# Nanobody design notes: SCO4402 family protein (Brucella/Ochrobactrum group)

## The site and the starting point

The surface targeted here mixes two kinds of chemistry. Helices present greasy side chains next to charged ones of both signs, and the neighboring loops add small polar groups. A binder has to cover the greasy parts with nonpolar bulk while giving the charges suitable partners. The target is an SCO4402 family protein, and the sequence used may be one domain of it. The binder is a nanobody, a single antibody domain that makes most of its contacts through three loops, CDR1 to CDR3.

All structures and binding outcomes on this page are computed from models; none is measured.

Target sequence: MINNDLKYPSMREELLRSLLELSDPEYQRNKWLPENSSNGVPESNLDYSVHFLFDDTSLSTSPEKCIGWFLKDECEAKLVFEVSQRLSDIFMKYGTELEDRDYIQLPEWVDVVRKAKFAYDAIK

Starting nanobody: EVQLQASGGGLVQAGGSLRLSCAASRSLESLTGMGWYRQAPGKQRELVASIIGDDYTRYPDSVKGRFAISRDNAENTVYLQMNSLKPEDTAVYYCNTLTPSARQFWGQGTQVTVSS

Predicted structure:
């Protein structure tokens, strides 16, 4: 299945944006944190990606339901699910109420970055 | 809102086993994950088992190979099977859920005491 045959190609663009941001620690430090942003207003944050992966879609529970919509196949579904699993692991261990600066400094954060990069490269 | 009811704690000899149960007030399929935590006196609460989705399980090294988390969707219940128990496993055990909106809800604790 090619990208232009997907039912919701704009959701695939939003997925790729989320994966790209999650895969890039320098972007996270520069664009998610108020102390490193112009006027103290960050361009993005972790919550945008969490909202997409957890609330807006079934990617964190049943990613196979997105095949044909904005995912091409089970391989893509598995890769995106693994990203959500790494985030869920962190939320289970540390809670959901930390600041972005605290999440990106966690030892487990490297696993989120690595899985997001792998998924992004496979889906782009 | 999710209400969680943990049970199954008690006194057990070292080397013994216990199974804890955590009943949820709504379908487990509607939840992102479930976890078991423990807190010994004067210590921070620590995660001892988690299950994400149907079968993705994680354990810290201190309990890996001895503890097993499982879920029963028909009973809306998550279990913690604890084997080869040691005195250092003595703690209050709590269950917790992570919802799709990235919120957590906690059950009441159940005491596990492992005597030497």
């Amino acid at each position: 299945m090619i990208n232009n045959d997907l039912k919701y190609p704009s959701m695939r663009e939003e997925l790729l944006r989320s994966l790209l941001e999650l895969s890039d620690p320098e972007y996270q430090r520069n664009k998610w944190l108020p102390e490193n942003s112009s006027n103290g207003v960050p361009e993005s944050n972790l919550d945008y990606s969490v909202h997409f992966l957890f609330d807006d879609t079934s990617l964190s529970t049943s990613p196979e339901k997105c095949i044909g919509w904005f995912l091409k196949d089970e391989c893509e579904a598995k890769l995106v699910f693994e990203v959500s699993q790494r985030l869920s692991d962190i939320f289970m261990k540390y809670g959901t109420e930390l600041e972005d600066r605290d999440y990106i400094q966690l030892p487990e954060w490297v696993d989120v970055v690595r899985k997001a990069k792998f998924a992004y490269d496979a889906i782009k | 809102e999710v209400q969680l009811q943990a049970s199954g704690g008690g006194l057990v000899q070292a080397g013994g086993s216990l199974r804890l149960s955590c009943a949820a007030s709504r379908s487990l399929e509607s939840l992102t994950g479930m976890g078991w935590y423990r807190q010994a006196p004067g210590k921070q609460r620590e995660l001892v088992a988690s299950i994400i989705g149907d079968d993705y399980t994680r354990y810290p090294d201190s309990v890996k190979g001895r503890f097993a988390i499982s879920r029963d969707n028909a009973e809306n219940t998550v279990y913690l099977q604890m084997n080869s128990l040691k005195p250092e496993d003595t703690a209050v055990y709590y269950c917790n859920t992570l919802t799709p909106s990235a919120r957590q809800f906690w059950g009441q604790g159940t005491q596990v005491t492992v005597s030497s």

Numbering is sequential along each chain, not an antibody scheme.

In the starting model, binder L98 in CDR3 sits against target S88, F91 and M92, and T32 in CDR1 sits against target F54. In CDR2, Y56 packs on target Q85 and hydrogen-bonds to R86 and D89. R58 forms a salt bridge with target D89, although target R86, of like charge, is close by. Framework residue Y37 packs on target M92 and hydrogen-bonds to its backbone.

Each design below changes the parent sequence, meaning the best design so far. A mutation is carried forward only if the design is predicted to beat that parent; otherwise the next design returns to it.

## Y56->N/P100->L

This design shortens an aromatic CDR2 residue and replaces a CDR3 proline. Y56 packs on target Q85 and hydrogen-bonds to target R86 and D89. P100 makes only slight contact with target F54 and D55.

In the Y56->N/P100->L variant, recognition of the target is predicted to be poorer than in the parent sequence. The model gives no reliable placement for either new residue. Asparagine is polar but lacks the tyrosine ring, so lost packing is a possible cause. The pair leaves the two contributions unseparated.

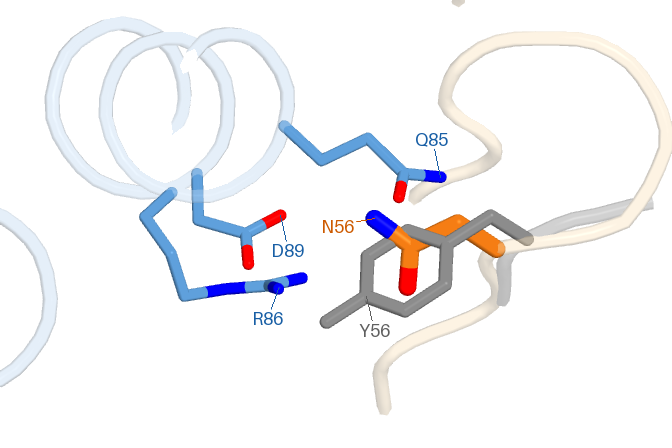
Close-up of Y56->N with target Q85, R86 and D89; the old side chain is gray, the new one orange and the target's residues blue. Throughout, dashed lines are the polar contacts of just the one model drawn; the discussion ignores those that don't recur across predictions.

## G33->A

G33 lies in CDR1 and makes no lasting contact with the target. The mutation adds a single methyl group.

Our calculations indicate that G33->A favors complex formation with the target, and it joins the parent sequence. A33 now packs on target M92, a plausible source of the gain, since both groups are nonpolar. Other contacts shift too. T32 gains a hydrogen bond to target S60, L47 reaches M92, and I52 extends to D89. In CDR3, the backbone hydrogen bond from A102 to target T96 disappears, as does the one from the Q104 side chain to the backbone of target F91.

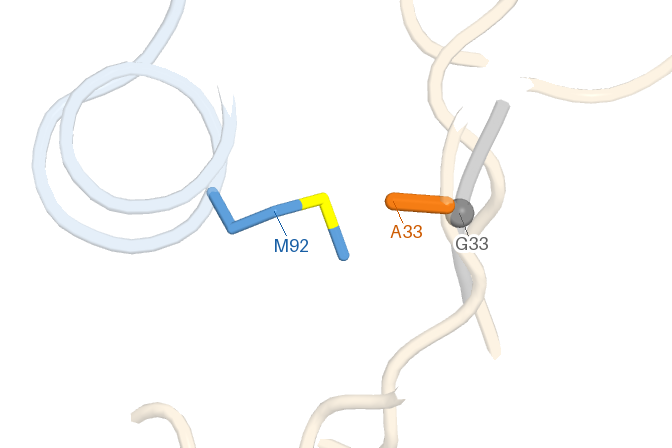
Close-up of G33->A with target M92.

## L98->V/P100->H

Both mutations fall in CDR3. L98 packs on target S88, F91 and M92, while the backbone of P100 hydrogen-bonds to the backbone of target D55.

Entry: L98->V/P100->H, binder against the target, a large predicted regression from the parent sequence. Neither new side chain has a dependable position in the model. Valine is still nonpolar but smaller than leucine, so it may fill the space beside F91 and M92 less well. The histidine may equally be at fault, and this design can't tell them apart.

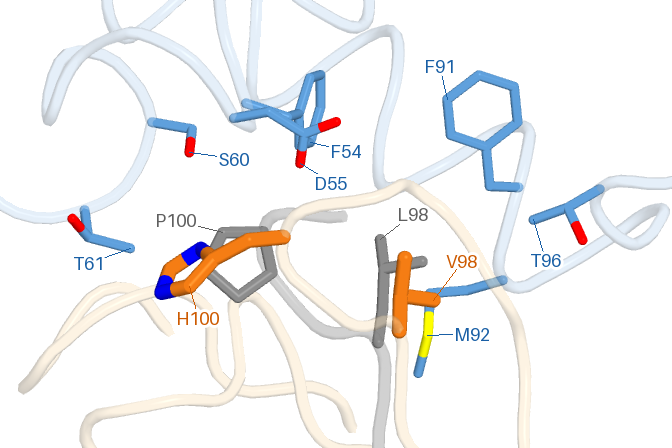
Close-up of L98->V/P100->H with target F54, D55, S60, T61, F91, M92 and T96.

## L98->S

The same leucine is now changed alone. In the parent sequence it rests on target S88, F91 and M92.

Once L98->S is made, the interaction with the target is predicted to be badly undermined. The model no longer places residue 98 with any certainty. Serine is both smaller and more polar than leucine, which likely makes it a poor partner for F91 and M92. With no second mutation present, the predicted loss belongs to this position.

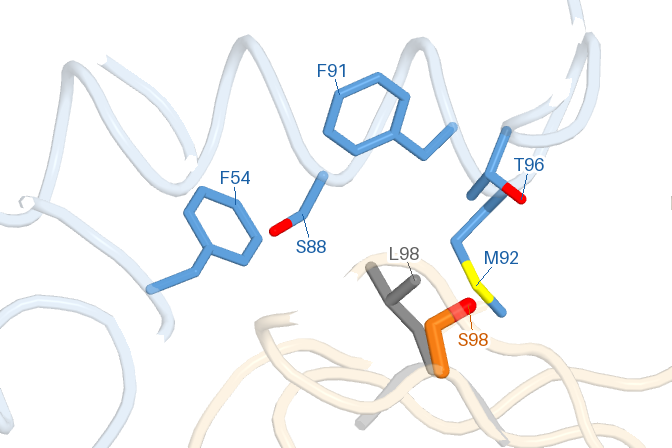
Close-up of L98->S, with the variant laid onto the earlier design's pose, and target F54, S88, F91, M92 and T96.

## T99->I

T99, the next residue along CDR3, only grazes target F54. The mutation swaps a polar side chain for a larger, nonpolar one.

In the T99->I variant, recognition of the target is predicted to be poorer than in the parent sequence. I99 finds no lasting contact of its own, and the hydrogen bond from binder T32 to target S60 is lost elsewhere in the interface. Whether that loss causes the drop is unclear. What the model does show is that added greasy surface brings no benefit if it doesn't reach the target.

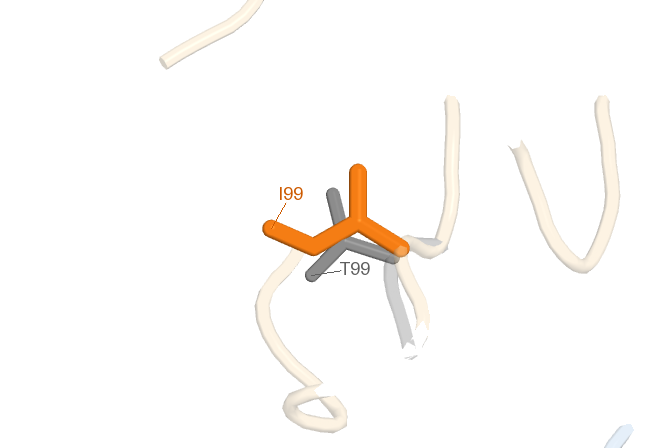
Close-up of T99->I, where no target residue is close enough to be drawn.

## E29->H

E29 is at the edge of the interface in CDR1, within slight reach of target T61. The mutation removes a negative charge and introduces an aromatic ring.

Our calculations indicate that E29->H is neutral toward complex formation with the target, so the parent sequence stays as it is. H29 touches T61 as lightly as the glutamate does. The likely reason is simple: neither side chain is much involved in binding.

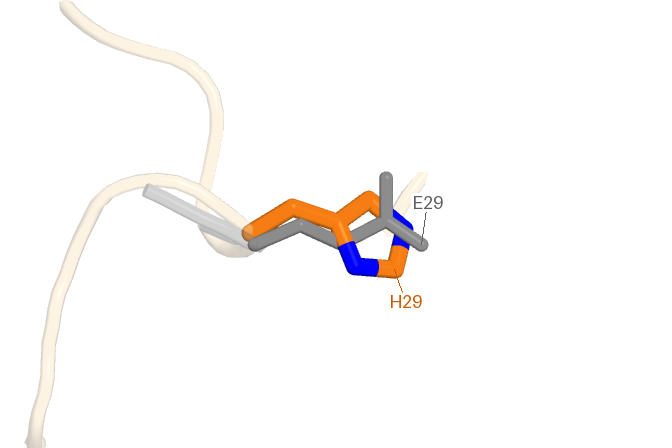
Close-up of E29->H, where no target residue is close enough to be drawn.

## S30->P

S30 is also in CDR1 and also makes only marginal contact with target T61. Here a small polar residue becomes a proline.

Entry: S30->P, binder against the target, a large predicted regression from the parent sequence. The model offers no trustworthy position for P30. The serine's faint contact is too little to explain a drop of this size. Proline's ring restricts the backbone, so a change in the loop's shape is one possibility, though the model doesn't establish it.

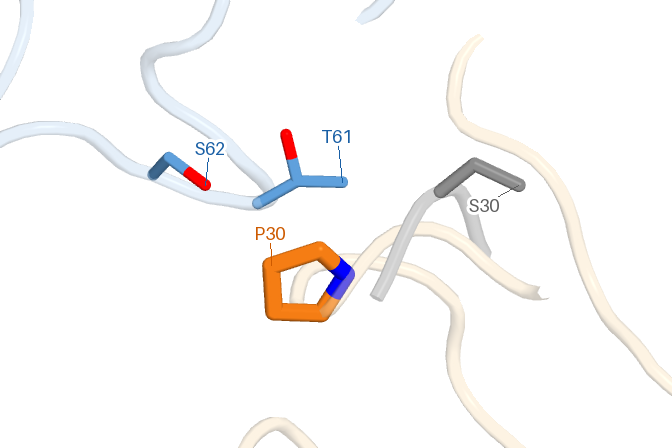
Close-up of S30->P, with the variant laid onto the earlier design's pose, and target T61 and S62.

## T32->D/Y56->L

This design alters CDR1 and CDR2 together. T32 packs on target F54 and hydrogen-bonds to target S60. Y56 packs on target R86 and D89 and hydrogen-bonds to both.

Once T32->D/Y56->L is made, the interaction with the target is predicted to be severely undermined. Neither D32 nor L56 is placed reliably. Aspartate puts a charge beside the aromatic F54, and leucine can't form the tyrosine's side-chain hydrogen bonds. Either could contribute, and the design doesn't show which matters more.

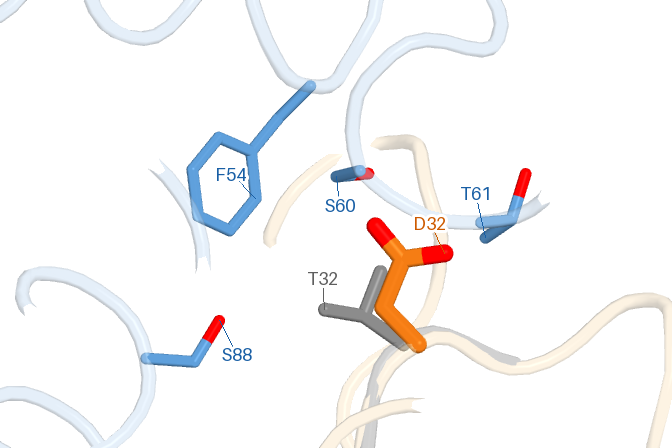
Close-up of T32->D, with the variant laid onto the earlier design's pose, and target F54, S60, T61 and S88.

## S50->G

S50, at the start of CDR2, is lightly in contact with target D89 and M92. Glycine removes its side chain altogether.

In the S50->G variant, recognition of the target is predicted to be far poorer than in the parent sequence. No confident position emerges for G50. The serine's contacts are too slight to account for so large an effect, and the cause remains open.

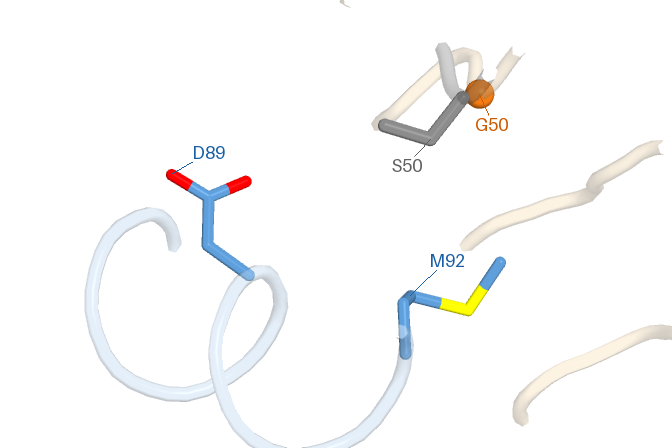
Close-up of S50->G with target D89 and M92.

## I52->N

I52 is a nonpolar CDR2 residue packed on target Q85, S88 and D89. The mutation replaces it with a polar amide.

Our calculations indicate that I52->N strongly disfavors complex formation with the target. The model can't settle on a position for N52. Although the target residues here are polar or charged, the isoleucine covers them with hydrocarbon bulk. Asparagine supplies less of it, which may be why it fails to substitute.

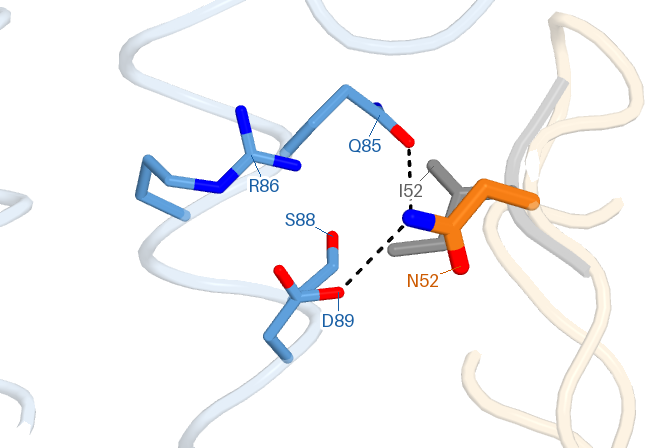
Close-up of I52->N with target Q85, R86, S88 and D89.

## I52->A

The same isoleucine, with the same contacts to target Q85, S88 and D89, is now cut back to alanine. This keeps the side chain nonpolar but makes it much smaller.

Entry: I52->A, binder against the target, a large predicted regression from the parent sequence. A52 has no well-defined place in the model either. Since alanine is nonpolar, polarity alone can't explain both results at this position. Lost bulk fits the two of them.

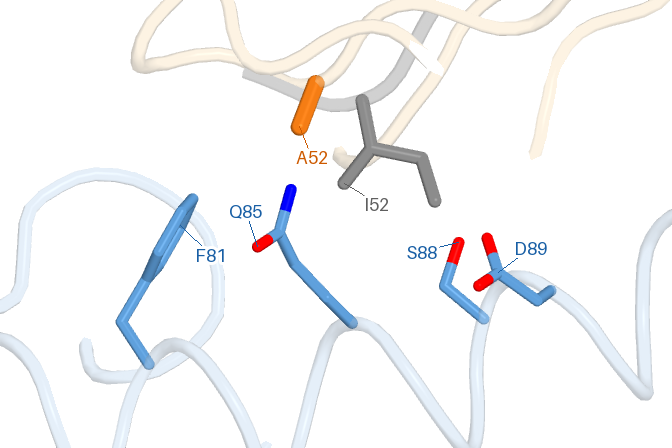
Close-up of I52->A with target F81, Q85, S88 and D89.

## T32->L/R58->T

T32 packs on target F54 and hydrogen-bonds to target S60. R58 holds a salt bridge with target D89 while lying near the like-charged R86. The design makes the first residue greasy and the second neutral.

Once T32->L/R58->T is made, the interaction with the target is predicted to be heavily undermined. Both new residues lack a reliable placement. Threonine carries no charge, so the salt bridge to D89 can't form, a likely contributor. The effect of leucine at position 32 stays hidden behind that change.

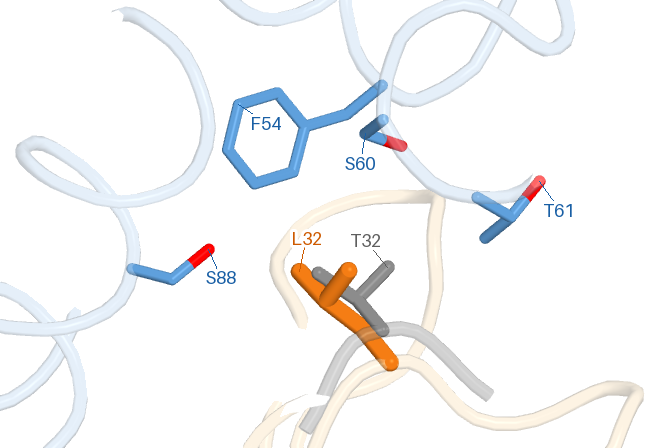
Close-up of T32->L with target F54, S60, T61 and S88.

## P100->L

Here P100 is changed by itself. Its backbone hydrogen-bonds to the backbone of target D55.

In the P100->L variant, recognition of the target is predicted to be poorer than in the parent sequence. Yet L100 keeps the backbone hydrogen bond and adds packing on target T61. The visible contacts therefore don't explain the result. It does show that leucine at this position is unfavorable without any help from a second mutation.

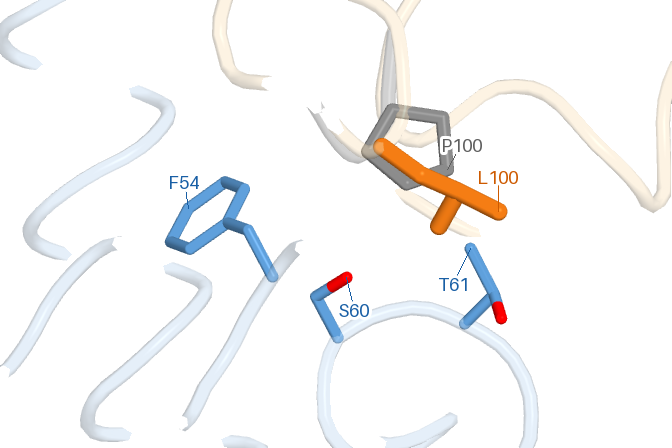
Close-up of P100->L with target F54, S60 and T61.

## G53->Y

G53 is a CDR2 glycine with no lasting contact to the target. Tyrosine gives it a large aromatic side chain.

Our calculations indicate that G53->Y disfavors complex formation with the target. Y53 does reach the surface, packing on target T61, so the contacts again leave the drop unexplained. T61 is small and polar, and may simply offer little to an aromatic ring.

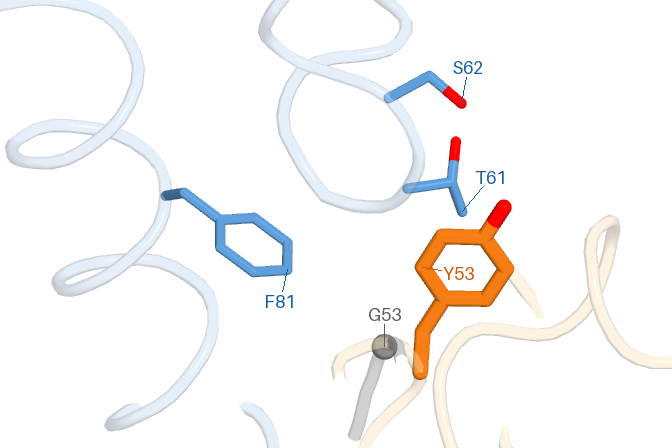
Close-up of G53->Y with target T61, S62 and F81.

## A33->P

A33, now part of the parent sequence, packs on target M92. Proline is also nonpolar, but larger and more rigid.

Entry: A33->P, binder against the target, a large predicted regression from the parent sequence. P33 can't be positioned with confidence. Since the nonpolar character is unchanged, the extra size or the rigidity of the ring is the more likely problem.

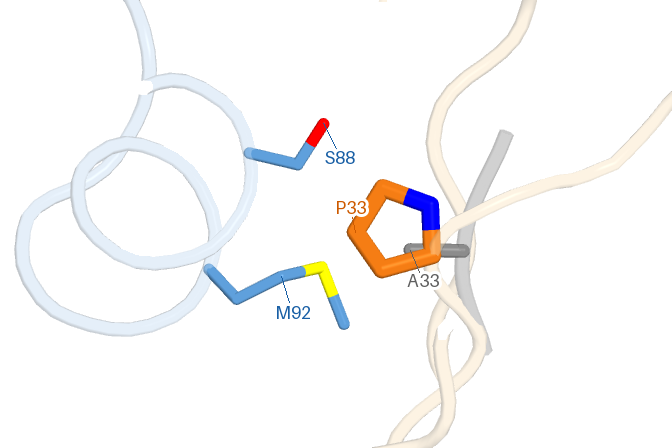
Close-up of A33->P, with the variant laid onto the earlier design's pose, and target S88 and M92.

## L31->N/P100->Y

L31 in CDR1 brushes target T61, and the backbone of P100 hydrogen-bonds to that of target D55. The design makes the first residue polar and the second aromatic.

Once L31->N/P100->Y is made, the interaction with the target is predicted to be greatly undermined. Neither N31 nor Y100 has a dependable position. L31 has little contact to lose, while the tyrosine is much bulkier than proline and may not fit. That remains a guess, because the mutations come as a pair.

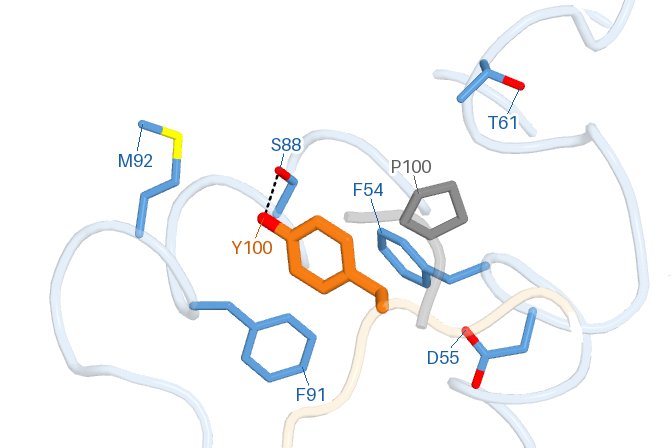
Close-up of P100->Y with target F54, D55, T61, S88, F91 and M92.

## S50->G/R58->D

S50 has faint contact with target D89 and M92, and R58 forms the salt bridge with target D89. One mutation removes a side chain, and the other reverses a charge.

In the S50->G/R58->D variant, recognition of the target is predicted to be far poorer than in the parent sequence. Neither G50 nor D58 is placed reliably. An aspartate at 58 would be expected to repel D89. However, S50->G is enough on its own for a large predicted loss, so the cost of the charge reversal can't be read from this design.

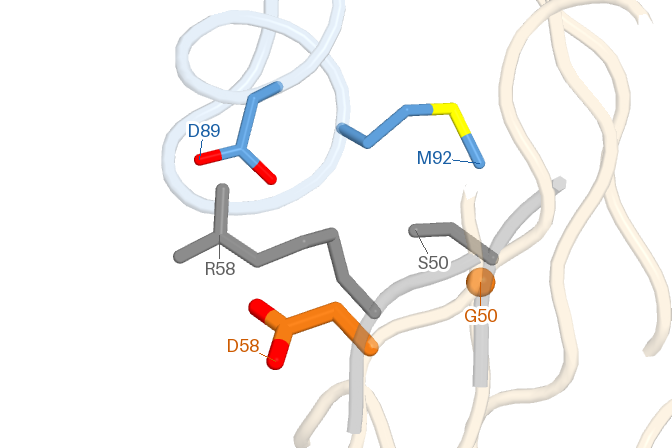
Close-up of R58->D/S50->G with target D89 and M92.

## T32->V

T32 packs on target F54 and hydrogen-bonds to target S60. Valine is close to threonine in size but has no hydroxyl group.

Our calculations indicate that T32->V strongly favors complex formation with the target, and V32 enters the parent sequence. It packs on both F54 and S60, without the hydrogen bond. A nonpolar side chain probably suits the aromatic F54 better, enough to outweigh the lost polar contact. CDR3 also adjusts: the A102 backbone hydrogen bond to target T96 returns, while the one between the backbones of P100 and target D55 goes.

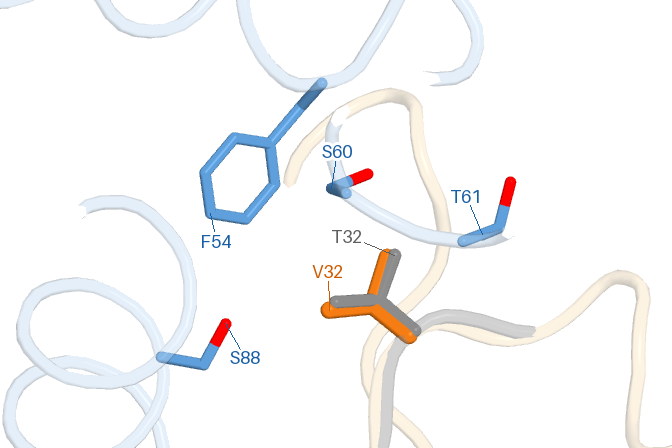
Close-up of T32->V with target F54, S60, T61 and S88.

## A102->V/Q104->L

Both mutations make CDR3 greasier. A102 hydrogen-bonds to target T96 through its backbone, and Q104 packs on the same T96.

Entry: A102->V/Q104->L, binder against the target, a predicted improvement on the parent sequence, and both mutations are kept. V102 now packs on target V50, F54, F91 and T96, whereas L104 stays on T96. The wider nonpolar contact of V102 is a reasonable explanation, but the design doesn't isolate it from Q104->L.

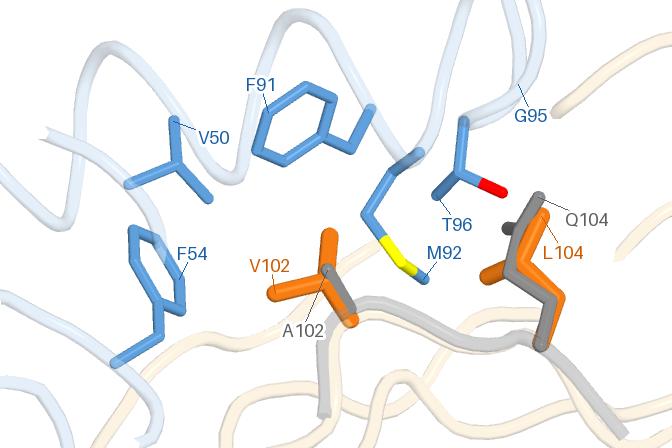
Close-up of A102->V/Q104->L with target V50, F54, F91, M92, G95 and T96.

## The best design

The best design overall carries T32->V, G33->A, A102->V and Q104->L. It is predicted to bind far better than the starting nanobody, and its modeled interface is well defined.

Final nanobody: EVQLQASGGGLVQAGGSLRLSCAASRSLESLVAMGWYRQAPGKQRELVASIIGDDYTRYPDSVKGRFAISRDNAENTVYLQMNSLKPEDTAVYYCNTLTPSVRLFWGQGTQVTVSS

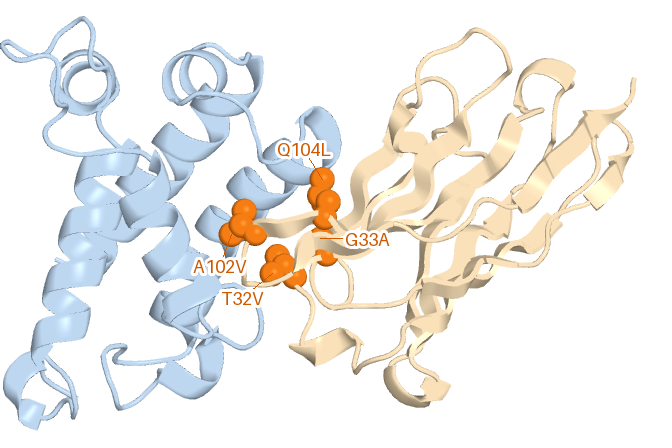
The whole final complex, with the target in pale blue, the binder in pale orange, and the side chains that differ from the start as orange spheres.

## What this target wants from a binder

The predictions favor nonpolar side chains of the right size over the greasy part of the site. Leucine at 98 packs on target S88 and F91, and serine there is predicted to be very costly. Valine at 32 suits target F54 and S60; aspartate and leucine were tried there only alongside other mutations, so their own effects are unsettled. At 33, alanine fits against target M92, while proline is strongly disfavored. Valine at 102 and leucine at 104 are favored as a pair.

CDR2 covers the more polar, charged part. Position 52 needs isoleucine's bulk, as both asparagine and alanine fail by a wide margin. Y56 combines packing with hydrogen bonds to target R86 and D89, and R58 pairs with D89. Keeping both is the sensible choice, though their replacements were never tested alone.

Some positions matter more than their contacts suggest. The predictions favor keeping S50 over glycine, G53 over tyrosine, S30 over proline and T99 over isoleucine. P100 is also best kept: leucine is worse by itself, and histidine and tyrosine appear only in failing pairs. Position 29 looks free to vary, at least between glutamate and histidine.

The main things to avoid are trimming or polarizing the side chains that cover the greasy surface, and putting proline into CDR1 at 30 or 33. Nor is a new contact a benefit in itself: L100 and Y53 both gain packing on target T61, and both designs are predicted to bind worse.